Engineer: The target is a GFA family protein from Noviherbaspirillum, possibly a single domain of it: MSLFTYRGGCGCGAISVEAALCNDASRYRPRACDCSFCTRHGAAYLSDAEGRLVIRAEGHDSLRRYRQGSGNAECLFCGRCGVLASMVCRIDGRLRGTLNSRTLDEMAAFGDPARVSPKMLSVEEKMERWRQMWFGNVIIDAD

The starting minibinder is: SSNYDLNTLEGAQEYFKDYLKNFRRRLRRIGARDPEARRRLPQNLFDFYDFFRDQFGDEFDAFAREYMSQ

This is the structural model for those sequences.
């Protein structure tokens, strides 16, 4: 099955991202989490369980990680310019992730972000949603 | 790493081979200064293997097994 590939990165170029989706951009509405951390970053997350996500970091210490809340998910930032690129979590031995759509060059081709409130869910409920919704094929090339 | 077309079998094979070729150097560069990053390198390798095998099937799998034995 052919995938629709979209590219982007942080503000300074040290982090690049590539998302391969089962549908074109117009079929997706990024999810704007209303928790204080995500609103401070202006983040709106994009994923496709059958798609693929590649995150690359160029240079020494250009990828920074922050483990928030219960420590189940890791936020991935550019260590130079501070842009939030992604959140990832290992579920049943498999790396899963969601992309901050604000990093995409063609962000305007996507639907308008829709507000979501994951904070109302238990850890187990969040992980089940991530298993179902987040990218199921993720690699991070960042030493 | 930015030169590989990961949507092709050939690009995936070259990317995976290049990552393996440099695996020991990457591990040595991290050293003891970042134990979490050091633990993540083997996990990344499995993630790359799964990523490409899921996309390209047995042809990638056979390639990867051969090169991992070197």
């Amino acid at each position: 099955m052919s995938l629709f590939t979209y590219r982007g990165g942080c503000g300074c170029g040290a982090i690049s991202v590539e998302a391969a989706l089962c549908n074109d951009a117009s079929r997706y509405r990024p999810r704007a989490c209303d928790c204080s951390f995500c609103t401070r970053h202006g983040a709106a997350y994009l994923s496709d369980a059958e798609g693929r996500l590649v995150i690359r970091a160029e240079g020494h210490d250009s990828l920074r990680r922050y483990r928030q809340g219960s420590g189940n998910a890791e936020c991935l930032f550019c260590g130079r310019c501070g842009v939030l690129a992604s959140m990832v979590c290992r579920i049943d031995g498999r790396l899963r992730g969601t992309l901050n759509s604000r990093t995409l060059d063609e962000m305007a081709a996507f639907g308008d972000p829709a507000r979501v409130s994951p904070k109302m869910l238990s850890v187990e409920e969040k992980m089940e949603r991530w298993r179902q919704m987040w990218f199921g094929n993720v690699i991070i090339d960042a030493d | 790493s930015s030169n590989y077309d990961l949507n092709t079998l050939e690009g995936a094979q070259e990317y995976f081979k290049d990552y393996l070729k440099n695996f020991r150097r990457r591990l040595r560069r991290i050293g003891a200064r970042d134990p979490e990053a050091r633990r993540r390198l083997p996990q990344n390798l499995f993630d790359f293997y799964d990523f490409f095998r899921d996309q390209f099937g047995d042809e990638f799998d056979a390639f990867a097994r051969e090169y991992m034995s070197q």

Analyst: All structures and outcomes here are computed predictions, not measurements.

Engineer: What does E36D do in the binder's second helix?

Analyst: It ranks worse than the start. E36 forms a salt bridge with target R67, though near the like-charged E74. Aspartate may be too short for that bridge, but the variant has no reliable placement to confirm this.

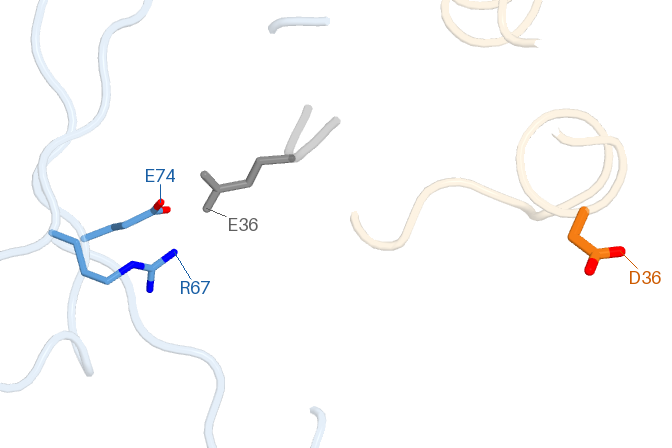
E36D laid onto the earlier pose near target R67 and E74, with the old side chain gray, the new orange and target residues blue. In every panel, a dashed line is a polar contact in that particular model; the text follows the consensus of the predictions, so the two can differ.

Engineer: And L6I, in the N-terminal loop?

Analyst: That is predicted to boost binding and carries forward. Leucine only grazes target V54 and R56, whereas isoleucine packs against V54. That hydrophobic fit may outweigh the loss of binder R26's salt bridge to target D141 and Q55's hydrogen bond to target R52.

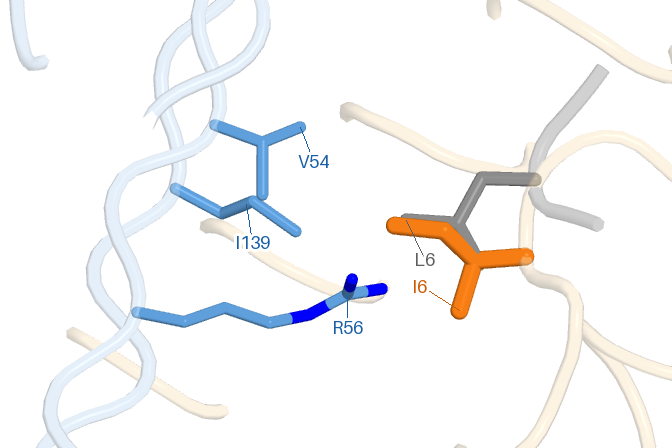
L6I with target V54, R56 and I139.

Engineer: What about D47N with F48Y, both in helix 2?

Analyst: The pair ranks worse than the best design so far, and its pose is uncertain. Asparagine lacks the charge D47 uses to pair with target R90, while tyrosine adds a hydroxyl where F48 rests on target I139, I140 and D141. Either could be responsible.

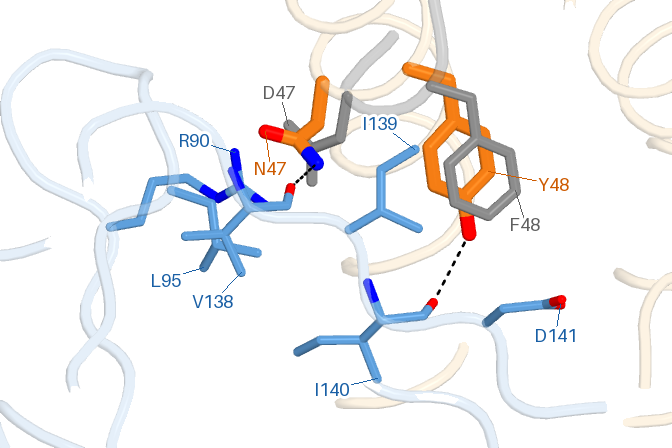
D47N and F48Y with target R90, L95 and V138 through D141.

Engineer: How does F48H fare?

Analyst: It ranks far better and is kept. Histidine packs only against target I139. The R26 and Q55 bonds return and binder F51 gains a backbone hydrogen bond to target R52, although I6 loses its packing. A smaller, more polar ring may let the helix settle better on the target's strands.

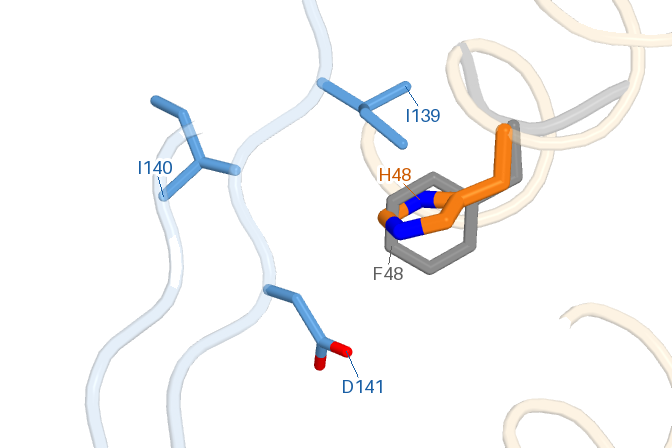
F48H with target I139, I140 and D141.

Engineer: What happens with N44D and D54N, along the same helix?

Analyst: Together they are predicted to diminish binding sharply. Binder N44 hydrogen-bonds to the backbone of target I140, and binder D54 pairs with target R94. The substitutions remove a hydrogen-bond donor and a complementary charge, respectively, and no dependable pose emerges to separate their effects.

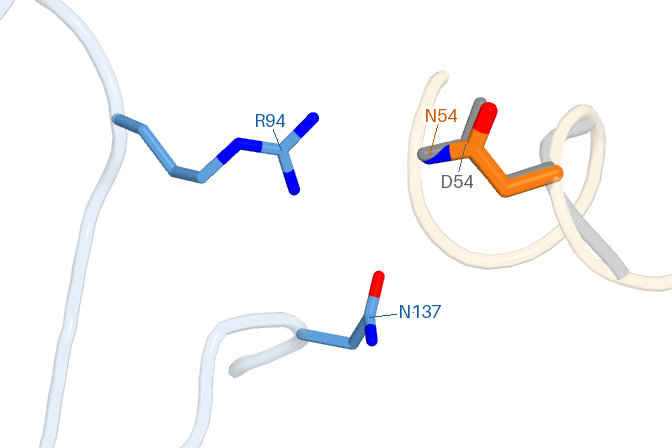
D54N laid onto the earlier pose near target R94 and N137.

Engineer: And F51Y, also in helix 2?

Analyst: This variant ranks worse. Tyrosine keeps the backbone bond and the packing against target R52, V54, N137, V138 and I139, and binder R40 even gains a salt bridge to target E74. The contacts don't explain the decline, though partly burying a hydroxyl could be costly.

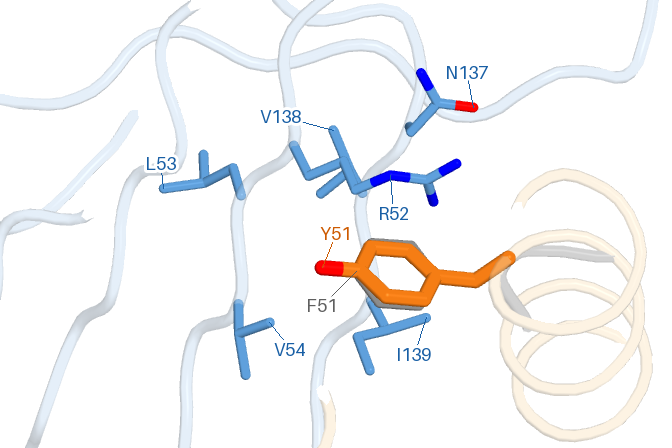
F51Y with target R52 through V54 and N137 through I139.

Engineer: Suppose F51Y comes with R29F, in helix 1?

Analyst: That ranks far worse, with no trustworthy pose. Binder R29 lies against target H60 and forms a salt bridge with D143, which phenylalanine cannot do. Since F51Y alone costs less, R29F probably adds to the damage.

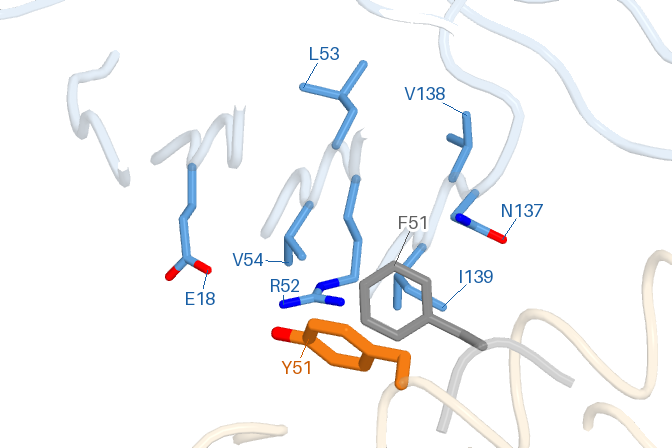
F51Y with target E18, R52 through V54 and N137 through I139.

Engineer: What comes of R25K and Q55D, one in each helix?

Analyst: Predicted binding diminishes greatly. Neither residue at binder position 25 has a lasting target contact. D55 trades glutamine's hydrogen bond to target R52 for a salt bridge, while F51 loses its backbone bond to that arginine. The shorter acid may pull R52 out of place, though it isn't isolated here.

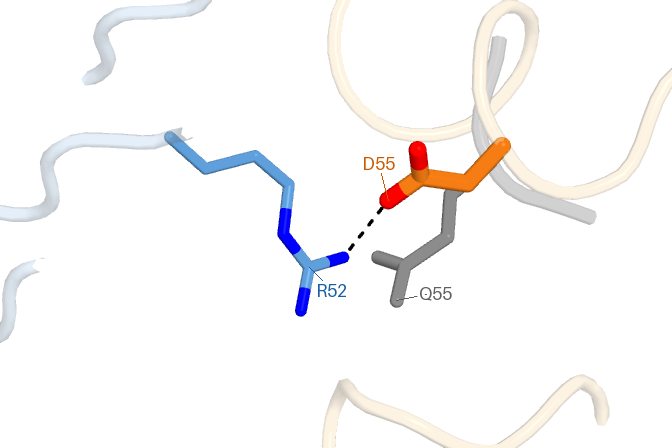
Q55D with target R52.

Engineer: How about R29Q with D47K?

Analyst: They rank far worse, and the placement becomes unclear. Glutamine gives up the charge pairing with target D143. Lysine puts a positive charge where D47 meets target R90 and L95, so repulsion from the arginine is plausible, but both substitutions may contribute.

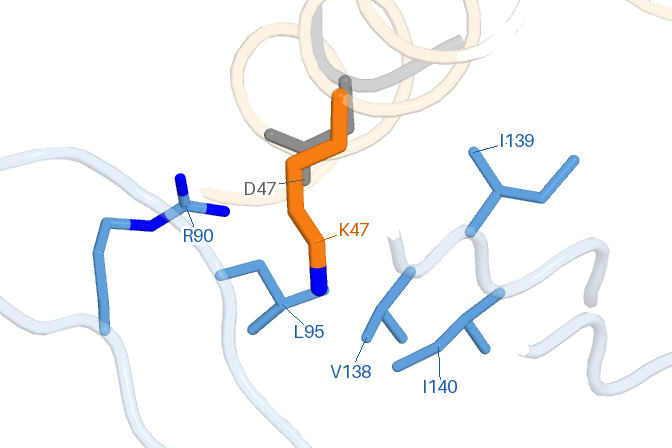
D47K laid onto the earlier pose near target R90, L95 and V138 through I140.

Engineer: And Y19A with R26Q, both in helix 1?

Analyst: A large drop in binding is predicted. Y19 only brushes target D141, but R26 forms salt bridges with D141 and D143. Neither replacement holds a contact, the binder shifts, and Q55 loses its bond to target R52. Losing the positive charge is a likely cause, although removing the tyrosine ring may matter too.

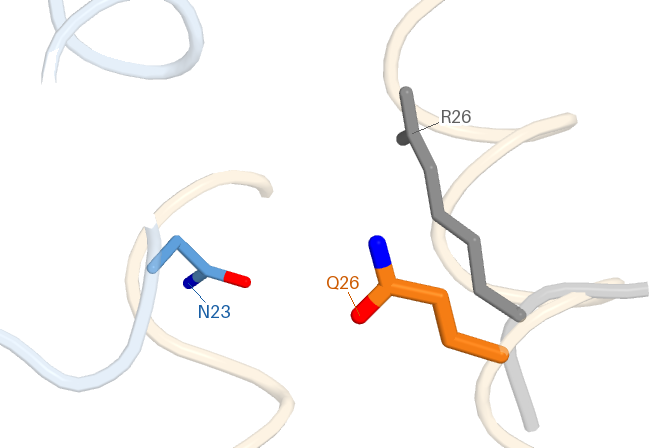
R26Q near target N23, with the old binder laid onto the new pose.

Engineer: Back in the loop, what does I6M do?

Analyst: The ranking is essentially unchanged, so isoleucine stays. In the best design so far, I6 just skims target E18 and V54. Methionine packs against V54, but that brings no apparent benefit.

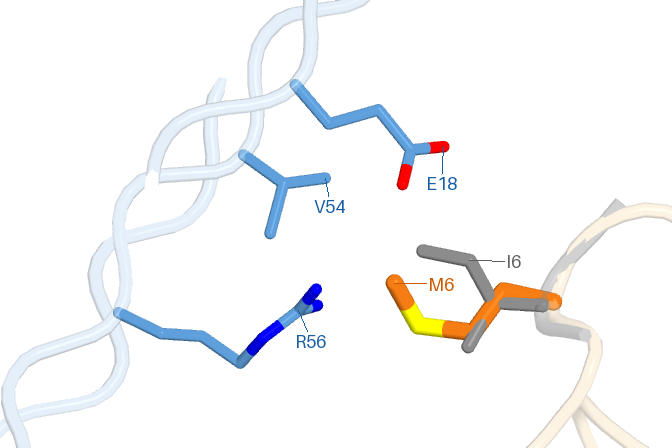
I6M with target E18, V54 and R56.

Engineer: What about N7R in that loop, with R40E in helix 2?

Analyst: The combination ranks far worse and lacks a convincing pose. Binder N7 lightly touches target T5, R7 and E18, so an arginine there could meet like charge. Binder R40 rests against target R65, where glutamate might seem suitable, but target E74 is also nearby. Neither explanation is established.

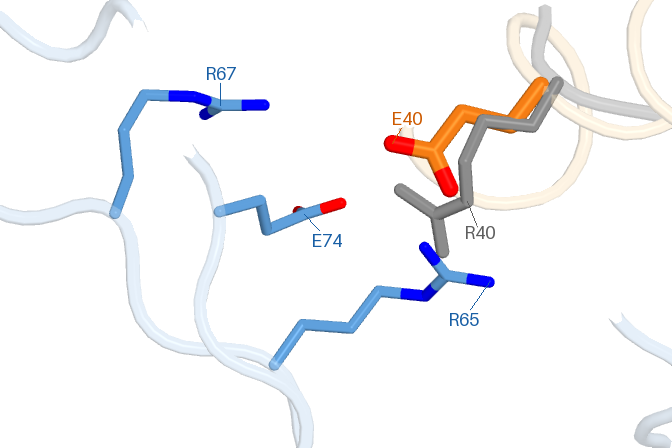
R40E laid onto the earlier pose near target R65, R67 and E74.

Engineer: How do Q43E and F51L fare, in helix 2?

Analyst: They are predicted to diminish binding severely, leaving the pose in doubt. Binder Q43 packs against target R90, which glutamate could in principle attract. Leucine may cover less of the patch around target V54 and I139 than F51's ring does, but the effects can't be separated.

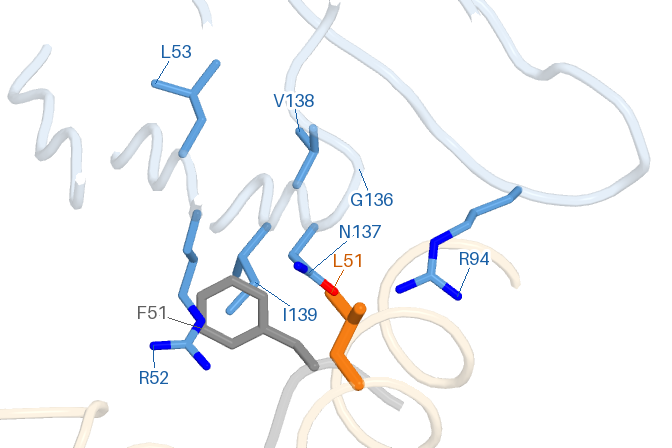
F51L with target R52, L53, R94 and G136 through I139.

Engineer: And D47E?

Analyst: It ranks worse. Glutamate retains both the salt bridge to target R90 and the packing on L95, so the contacts offer no explanation. Perhaps the longer side chain fits less comfortably.

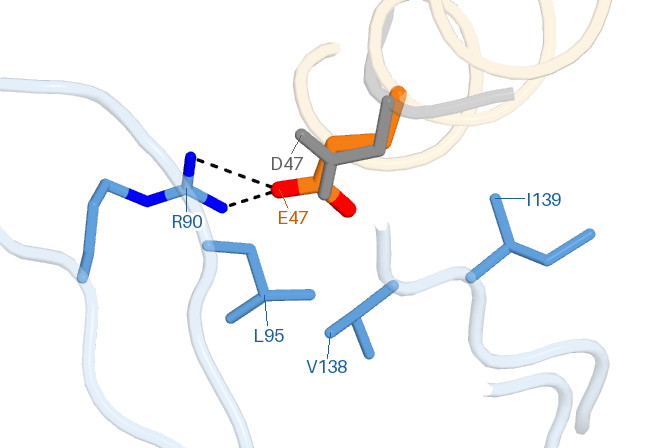
D47E with target R90, L95, V138 and I139.

Engineer: What do N22R in helix 1 and P42F in helix 2 do?

Analyst: The pair is predicted to boost binding, and both carry forward. Unlike asparagine, R22 reaches target D141 and forms a salt bridge, while binder R40 loses its packing on target R65. Position 42 has no stable target contact either way, but removing proline may steady the helix. Neither substitution can take sole credit.

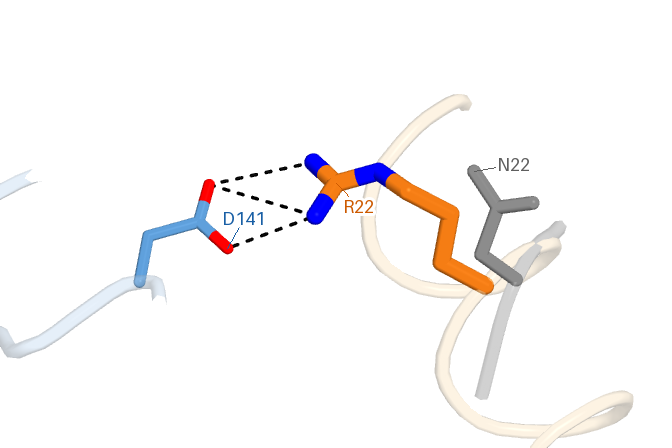
N22R with target D141.

Engineer: What about D54S?

Analyst: It ranks about level, so aspartate remains. Serine exchanges the salt bridge to target R94 for a hydrogen bond to target R52. That bridge looks replaceable, which hints that N44D hurt the earlier N44D and D54N variant, although asparagine may behave differently from serine.

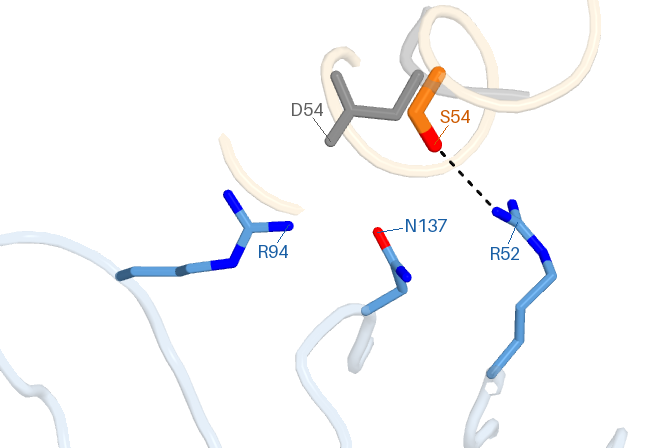
D54S with target R52, R94 and N137.

Engineer: And F51G with Q55D?

Analyst: That variant ranks far worse, with no settled pose. Glycine removes the ring lying across the target's strands and can loosen a helix, while aspartate replaces the glutamine bonded to target R52. Both may contribute.

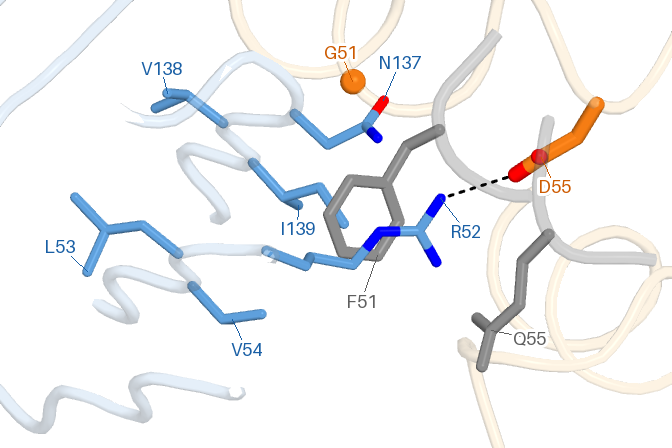
F51G and Q55D with target R52 through V54 and N137 through I139.

Engineer: Which design is best overall?

Analyst: The one combining L6I, N22R, P42F and F48H ranks far better than the start and has a confidently predicted interface: SSNYDINTLEGAQEYFKDYLKRFRRRLRRIGARDPEARRRLFQNLFDHYDFFRDQFGDEFDAFAREYMSQ

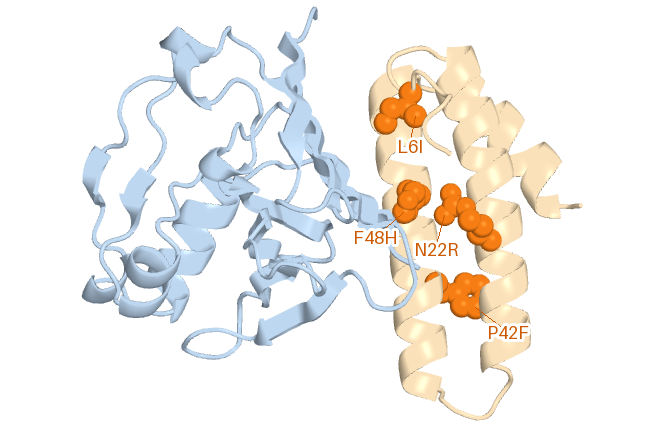
The final complex, with the target pale blue, the binder pale orange and side chains that differ from the start as orange spheres.

Engineer: What does this target want from a binder?

Analyst: The predictions favor a helix packed against its strands, with phenylalanine at binder position 51 covering target R52, V54 and N137 through I139, and histidine at 48 against I139. Around them, they favor a short acid at 47 for target R90, with Q43 alongside, and neutral amides at 44 and 55 for the target's I140 backbone and R52.

On helix 1, they favor arginines at 22 and 26 facing the target's acidic end, D141 and D143, with Y15 also bonding to D141. In the loop, binder N7 hydrogen-bonds to target E18. Position 6 accepts isoleucine or methionine, and 54 accepts aspartate or serine.

They disfavor tyrosine at 51, glutamate at 47 and aspartate at 36. Paired substitutions also caution, less conclusively, against shrinking F51, removing the charge at 26, 29 or 47, or placing acids at 44 or 55. An added salt bridge does not by itself ensure better predicted binding.